# Mutating a nanobody against a LytTR family regulator

The target was a LytTR family transcriptional regulator from Chitinophagaceae.

Target sequence: MIEYVENLKKHTRILVQKGIETLALKLEDVVLFYTQNRVVFVLDKEDHRYIYNKSLSELEEELDPHEFFRVNRQYILHIDAIKSFKPYERGKLQIRLNVENNSHTIVVSQHTAPVFKKWICTA

Starting nanobody, numbered sequentially along the chain: QVQLQESGGGLVQAGGSLRLSCAVSGITSGIERMYWYRQAPGKQRELVAIITRGGYTVYADSAKGRFTISRDNTKNTVYLQMDNLKPEDTAVYYCNALRDGDGYWGQGTQVTVSS

Co-folded model of the target and the binder:
């Protein structure tokens, strides 16, 4: 008797769009997901950008929570993409990414900062 | 708007177990995290456990190793499994959702642990 258990498989790749092409992008190569103008984008380690056809909320539910964290409404980060973070305004954090050509300003809200700090230490 | 309803509380002997449920209804798309809090008579409300949308969990020291927060995406329900209950766990337990910066609370469910 075979019985399926929730989370039997960890996703290793996701399907993303670049122009008219669909690619299978390795999740280990993802730096972050973000929304801009109601479109979800995926950034890889080589600074390539792709389109993803699911919401950040759907992604958050599908991704391994030990490898990815939703830091705010706009961003989901891979843990290895985070180089450091520092205090920013009242109780917020500003994240520095582990990439060479970072154009993203990523702020963790006061409400999320405690959970984020815990996640960084235990993921 | 989001609506929360707790259930599963009751009277249990020390060492026993209870499973609390929090049924979540309404617009759930903006929910960032779900929490369990408790409040004993004459005490301040305290955090018990947190679960993120992605399934990451955080526990208060008093709950660690004995309580488990989980969620069932198909039922929009969040659970608190409480094992090895002690009289000091006696409290009203509240489910709480953070949605778009605002907190939403259920009515609470009474847990009473007898010696």
């Amino acid at each position: 008797m075979i019985e399926y258990v929730e989370n039997l498989k960890k996703h290793t790749r996701i399907l993303v769009q670049k122009g008219i092409e669909t690619l299978a992008l390795k999740l280990e190569d993802v730096v972050l997901f973000y929304t801009q103008n109601r479109v979800v984008f995926v950034l890889d380690k080589e600074d390539h950008r792709y389109i993803y056809n699911k919401s950040l909320s759907e992604l958050e539910e599908e991704l391994d929570p030990h490898e990815f964290f939703r830091v705010n409404r706009q961003y989901i980060l891979h843990i290895d993409a985070i180089k450091s973070f520092k205090p920013y305004e009242r109780g917020k954090l500003q994240i520095r990414l582990n990439v060479e050509n970072n154009s993203h300003t990523i702020v963790v809200s006061q409400h999320t900062a405690p959970v984020f700090k815990k996640w960084i230490c235990t993921a | 708007q989001v609506q929360l309803q707790e259930s599963g509380g009751g009277l249990v002997q020390a060492g026993g177990s209870l499973r609390l449920s929090c049924a979540v209804s309404g617009i759930t798309s903006g929910i960032e995290r779900m929490y369990w809090y408790r409040q004993a008579p004459g005490k301040q409300r305290e955090l018990v456990a947190i679960i993120t949308r992605g399934g990451y969990t955080v526990y208060a020291d008093s709950a660690k190793g004995r309580f488990t927060i989980s969620r069932d995406n198909t039922k929009n329900t969040v659970y608190l499994q409480m094992d090895n209950l002690k009289p000091e766990d006696t409290a009203v337990y509240y489910c709480n959702a953070l949605r778009d910066g605002d907190g939403y609370w259920g009515q609470g469910t009474q847990v009473t642990v007898s010696s």

All structures and outcomes described here were computed, and none was measured at the bench.

## Leu98→Val

The CDR3 mutation Leu98→Val ranked worse than the starting design, the first template. Leucine had packed against target His111, and the mutant had no reliable binding pose. Valine is shorter and branches nearer the backbone, so it may have fitted the histidine less well in this arrangement.

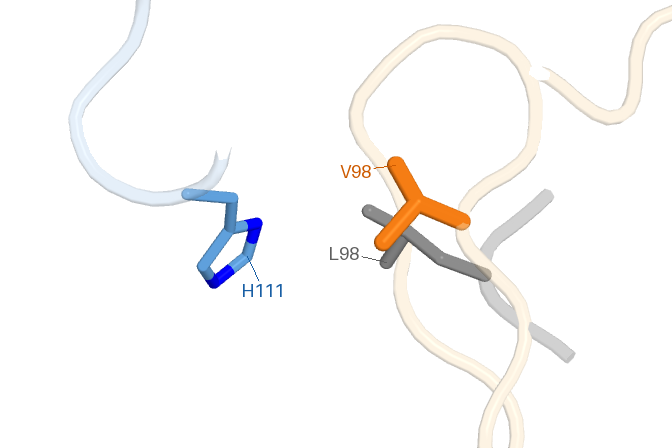
Leu98→Val beside target His111, with the old side chain in gray, the new one in orange and target residues in blue. Dashes in these pictures mark polar contacts in a single prediction; the text goes by what most predictions agree on, which may be fewer bonds.

## Arg53→Lys, Gly54→Leu, Gly55→Ala and Tyr56→Leu

Together, the CDR2 mutations Arg53→Lys, Gly54→Leu, Gly55→Ala and Tyr56→Leu ranked far worse. In the template, Arg53 formed salt bridges with target Glu60 and Glu61, the glycines grazed the surface, and Tyr56 lay against target Trp119. No convincing pose emerged, and the loss could not be assigned to any one mutation.

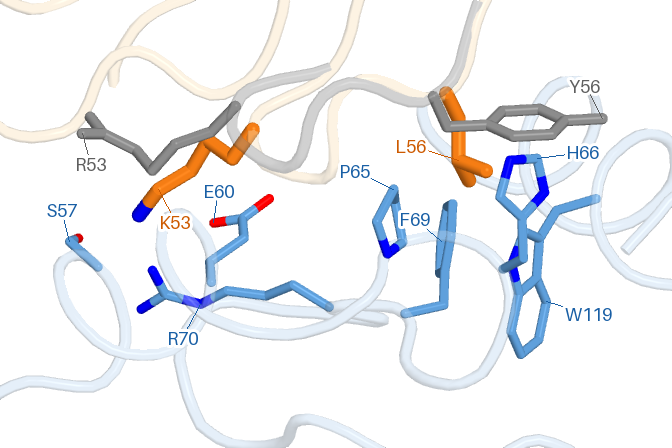
Arg53→Lys and Tyr56→Leu overlaid on the template's pose, near target Ser57, Glu60, Arg70 and Trp119.

## Gly103→Ser

Gly103→Ser, in CDR3, was predicted to be helpful, and this mutant became the template. Neither residue touched the target consistently, so the contacts did not explain the gain. Serine may have limited the loop's flexibility.

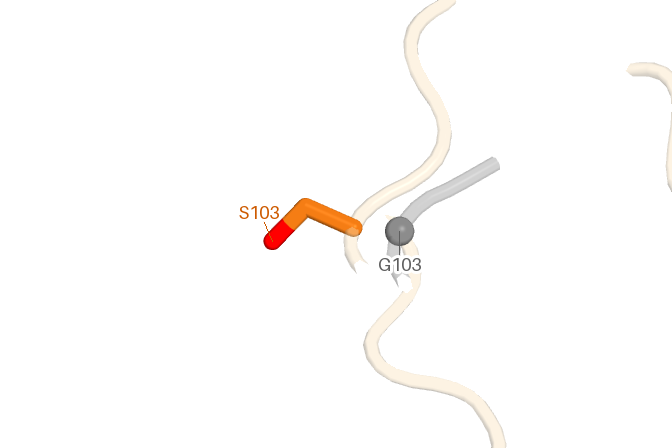
Gly103→Ser, with no target residue near enough to be drawn.

## Leu98→Val alongside Ser103

On the new template, Leu98→Val again ranked worse. Leucine had still rested on target His111, and shortening it once more left the pose uncertain. Ser103 had not made valine acceptable.

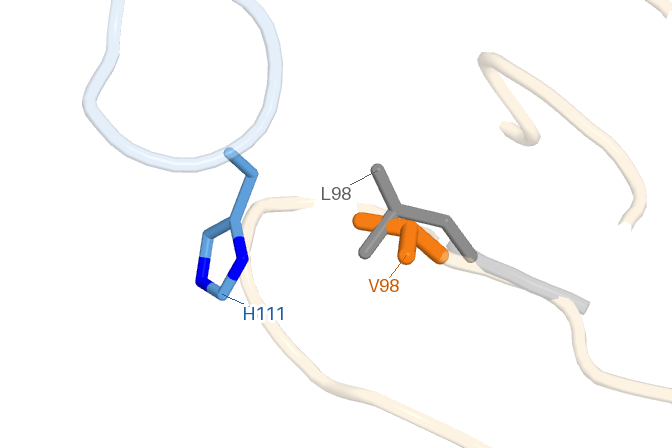
Leu98→Val next to target His111.

## Tyr35→Thr

The CDR1 mutation Tyr35→Thr was predicted to be very harmful. Tyr35 had no steady target contact, yet the mutant could not be placed with confidence. The contacts offered no explanation, although a large ring can support neighboring side chains without touching the target.

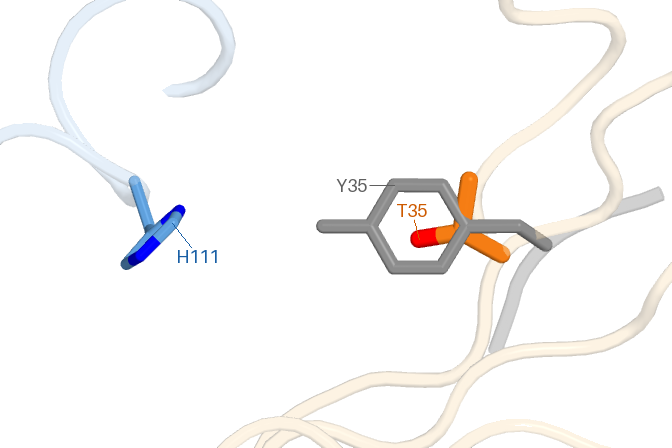
Tyr35→Thr near target His111.

## Arg33→Tyr

With Arg33→Tyr in CDR1, the nanobody ranked far worse. Arginine had packed against target Thr112 and Val115, hydrogen bonding to Thr112 and the backbone of target His111. The mutant lacked a dependable pose, perhaps because a broad, rigid ring could not fit where the flexible chain had lain.

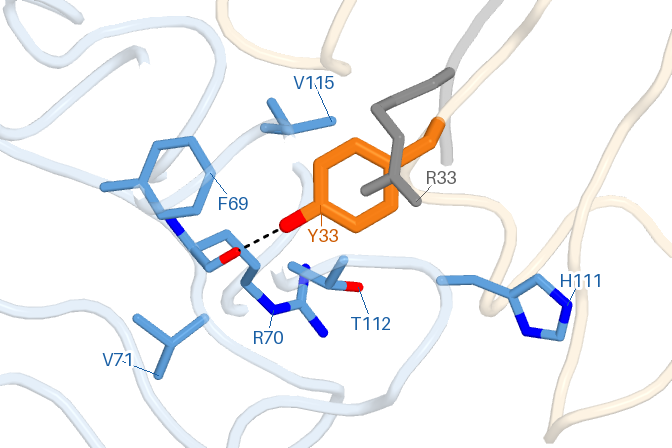
Arg33→Tyr among target residues including His111, Thr112 and Val115.

## Tyr56→Ala

Tyr56→Ala ranked far worse than the template. This CDR2 tyrosine had packed against target His66 and Trp119, with hydrogen bonds to target Thr122 and the backbone of Lys118. Alanine's methyl group could supply neither the ring surface nor the hydroxyl, which probably explained why no credible pose remained.

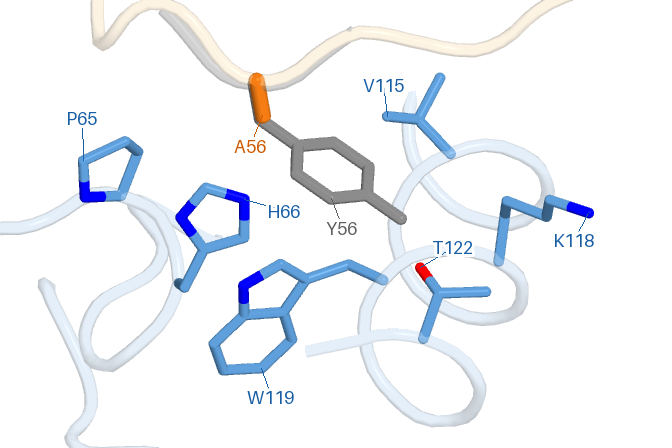
Tyr56→Ala overlaid on the template's pose, near target His66, Lys118, Trp119 and Thr122.

## Arg33→Ile, Gly55→Arg, Tyr56→Phe and Leu98→Val

The combination of Arg33→Ile, Gly55→Arg, Tyr56→Phe and Leu98→Val ranked better, and all four were carried forward. The pose shifted. Ile33 lost arginine's hydrogen bonds but kept the packing against target Thr112 and Val115, whose methyl groups suit an aliphatic partner. Phe56 likewise gave up hydrogen bonds while packing against target Lys118 and Trp119. Arg55 only brushed target Glu61 and Pro65, and Val98 met target His111.

The nanobody's Glu32 also gained a salt bridge with target Arg70, though it came close to the like-charged target Glu60. No single mutation could be credited, but valine at 98, harmful alone, was evidently tolerated in this setting.

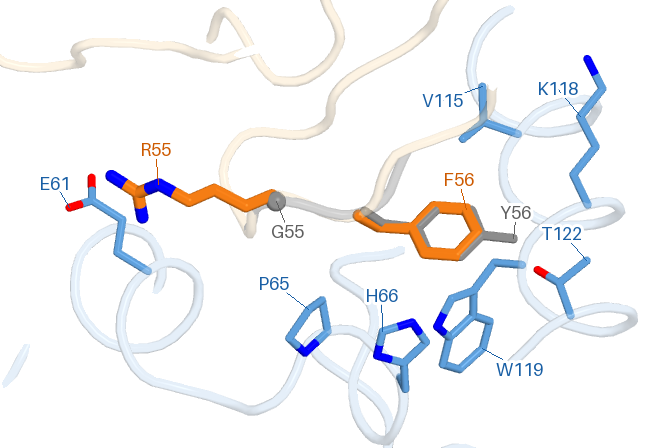
Tyr56→Phe and Gly55→Arg with target Glu61, Pro65, Lys118 and Trp119.

## Glu32→Asp

Shortening a CDR1 side chain through Glu32→Asp was predicted to be helpful, giving a new template. Aspartate made no steady target contact, so both the salt bridge to target Arg70 and the close approach to target Glu60 disappeared. The nanobody's Arg53 switched its salt bridge from target Glu61 to Glu60, coming near target Arg70, and its Ser103 now packed against target His111. Relief of repulsion or these rearrangements may have outweighed the lost ion pair.

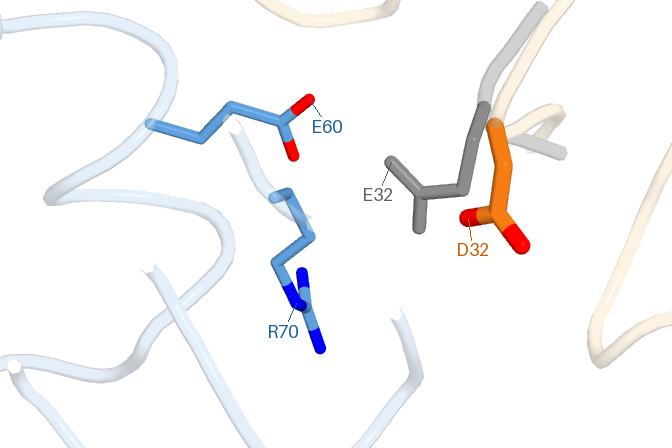
Glu32→Asp near target Glu60 and Arg70.

## Arg53→Lys

Arg53→Lys ranked worse. Lysine still packed against target Glu60 and Glu61 and hydrogen bonded to target Ser57, while the nanobody's Asn73 gained contact with Glu61. However, the salt bridge to Glu60 was lost, and the positive charge remained near target Arg70. Arginine's longer reach and broad guanidinium group probably suited this acidic helix better.

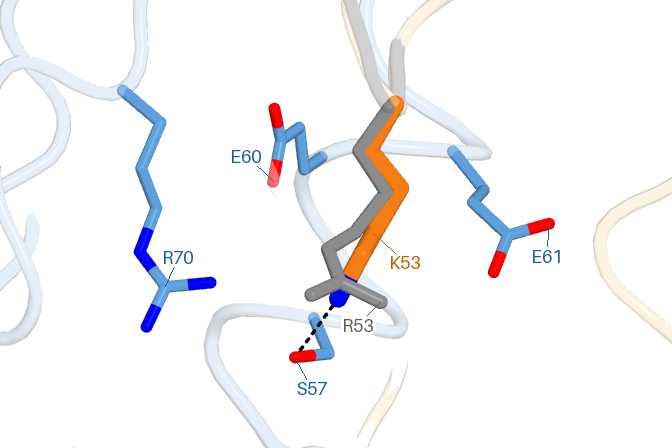
Arg53→Lys with target Ser57, Glu60, Glu61 and Arg70.

## Gly54→Arg

The mutation Gly54→Arg was predicted to be strongly harmful. Glycine had lightly touched target Glu60 and Pro65, and the mutant had no trustworthy pose despite the acidic residues nearby. A bulky side chain may have crowded the interface or disturbed a CDR2 turn that relied on glycine.

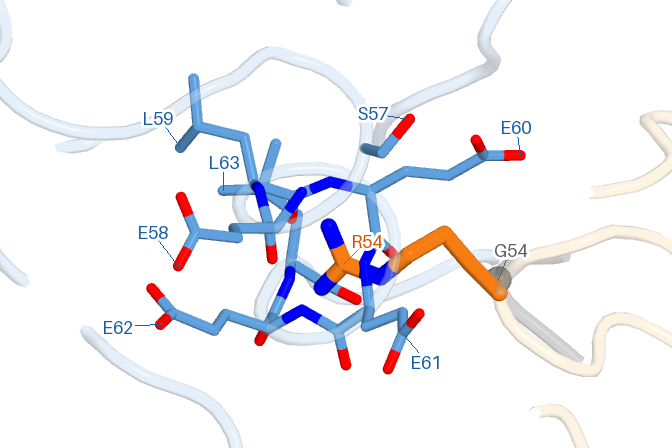
Gly54→Arg overlaid on the template's pose, beside target residues Ser57 through Leu63.

## Ile33→Pro, Arg53→Leu, Val58→Met and Gly101→Ser

A mutant carrying Ile33→Pro, Arg53→Leu, Val58→Met and Gly101→Ser ranked far worse. It was modelled in a different pose, with Pro33 against target Phe41, Leu53 against target Gly19 and Met58 against target Arg38. Ser101 had no lasting contact. Losing the Arg53 salt bridge and the packing of Ile33 and Val58 may have released the original site, but the individual effects could not be separated.

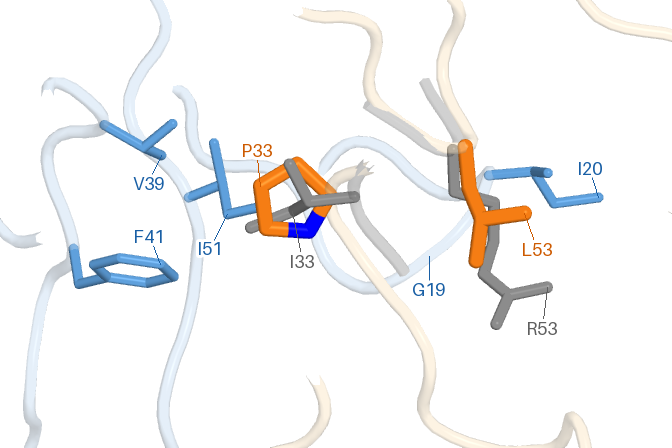
Arg53→Leu and Ile33→Pro, with the template overlaid on the mutant's pose, near target Gly19, Ile20 and Phe41.

## Gly54→Leu, Arg55→Lys, Asp100→Leu and Ser103→Phe

Introducing Gly54→Leu, Arg55→Lys, Asp100→Leu and Ser103→Phe gave a mutant that ranked far worse. Leu54 packed against target Glu60, Pro65, Phe68, Phe69 and Arg70, Lys55 formed a salt bridge with target Glu61, and Phe103 lay against target His111. However, Leu100 scarcely reached target Arg73, against which aspartate had packed.

Elsewhere, the nanobody's Tyr35 lost a hydrogen bond to the backbone of target His111, its Arg53 left target Ser57, and its Phe56 left target Val115. The new contacts may have come at the expense of the existing fit.

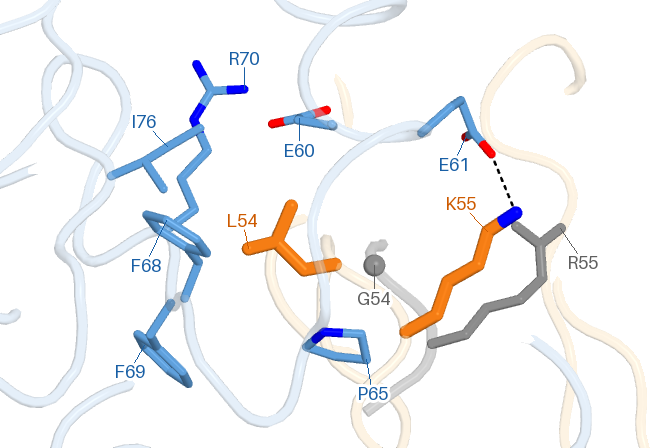
Gly54→Leu and Arg55→Lys near target Glu60, Glu61, Pro65, Phe69 and Arg70.

## Ile33→Tyr, Tyr35→Phe, Phe56→Met and Asp100→Gln

As a group, Ile33→Tyr, Tyr35→Phe, Phe56→Met and Asp100→Gln were predicted to be very harmful. No reliable pose was found. The template's Phe56 had packed against target His66, Val115 and Trp119, and methionine offered no ring for that surface. Tyrosine at 33 had also fared badly alone, so there was more than one plausible cause.

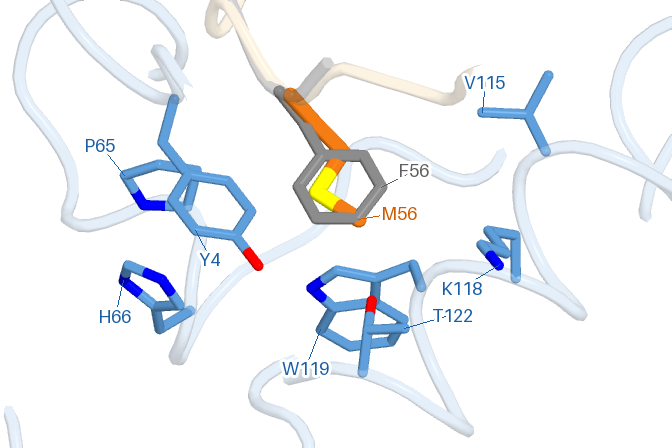
Phe56→Met near target His66, Val115, Lys118 and Trp119.

## Tyr35→Thr alongside Ile33 and Phe56

On this template, Tyr35→Thr ranked better and was kept. Tyrosine had hydrogen bonded to the backbone of target His111 and packed against target Pro114, whereas threonine made no steady contact. The nanobody's Phe56 also lost touch with target Val115. These losses did not explain the gain. The same mutation had been very harmful earlier, so its effect apparently depended on the surrounding residues and pose.

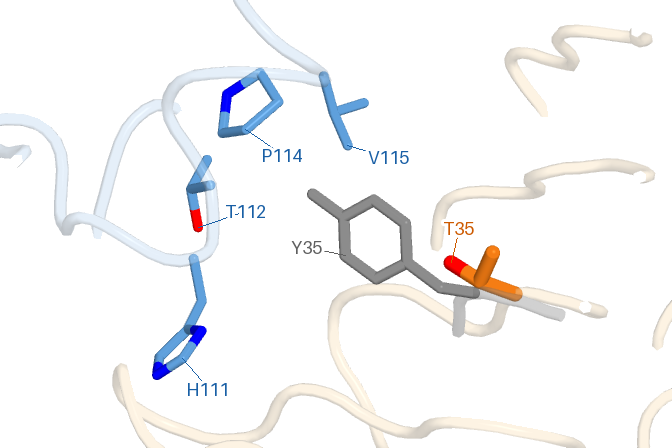
Tyr35→Thr with target His111, Thr112, Pro114 and Val115.

## Thr52→Val

Thr52→Val, in CDR2, ranked far worse. Threonine had only skimmed target Phe69 and Val115, yet the similarly sized valine left no well-defined pose. Such slight contacts explained little, though the hydroxyl may have helped hold the loop in shape.

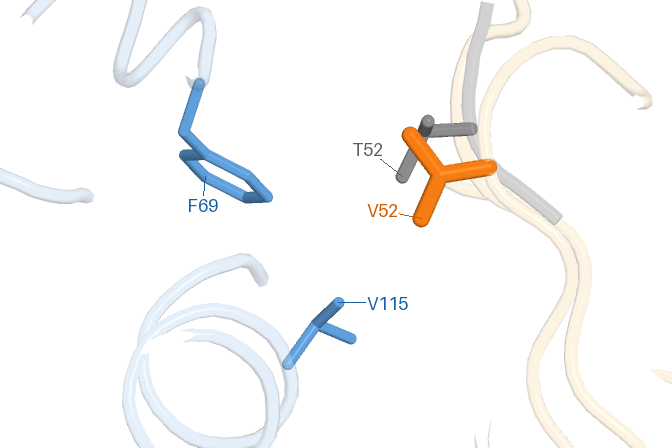
Thr52→Val near target Phe69 and Val115.

## The resulting nanobody

The best design carried Glu32→Asp, Arg33→Ile, Tyr35→Thr, Gly55→Arg, Tyr56→Phe, Leu98→Val and Gly103→Ser. It ranked far better than the start, and its interface was predicted with moderate confidence.

Final sequence: QVQLQESGGGLVQAGGSLRLSCAVSGITSGIDIMTWYRQAPGKQRELVAIITRGRFTVYADSAKGRFTISRDNTKNTVYLQMDNLKPEDTAVYYCNAVRDGDSYWGQGTQVTVSS

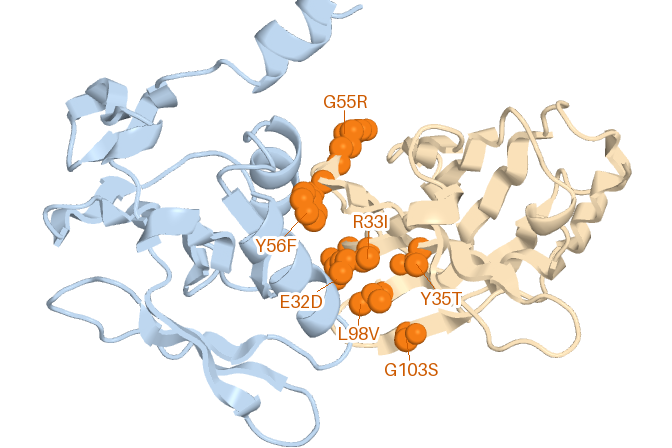
The whole final complex, with the target in pale blue, the nanobody in pale orange and side chains that differ from the start as orange spheres.

## What the predictions favored

The predictions favored nonpolar packing along the target helix bearing Thr112, Val115, Lys118 and Trp119. The nanobody supplied aliphatic side chains there, with Ile33 against Thr112 and Val115, Ile50 against Val115 and Lys118, and Val58 against Lys118. An aromatic ring at nanobody position 56 suited target Trp119, and its hydroxyl was dispensable in the shifted pose. The nanobody's compact Val98 and Ser103 lay against target His111.

The target's acidic helix called for polar partners. Arginine was preferred to lysine at nanobody position 53, where it paired with target Glu60, and the framework residue Asn73 hydrogen bonded to target Glu61. At nanobody position 32, aspartate was preferred to a glutamate that reached toward target Glu60.

In the nanobody, the predictions argued against tyrosine at 33, loss of the ring at 56, bulky replacements for Gly54 and valine in place of Thr52. Smaller residues at 35 and 98 were harmful early on but belonged to the best design, so those positions had to be judged together with their neighbors.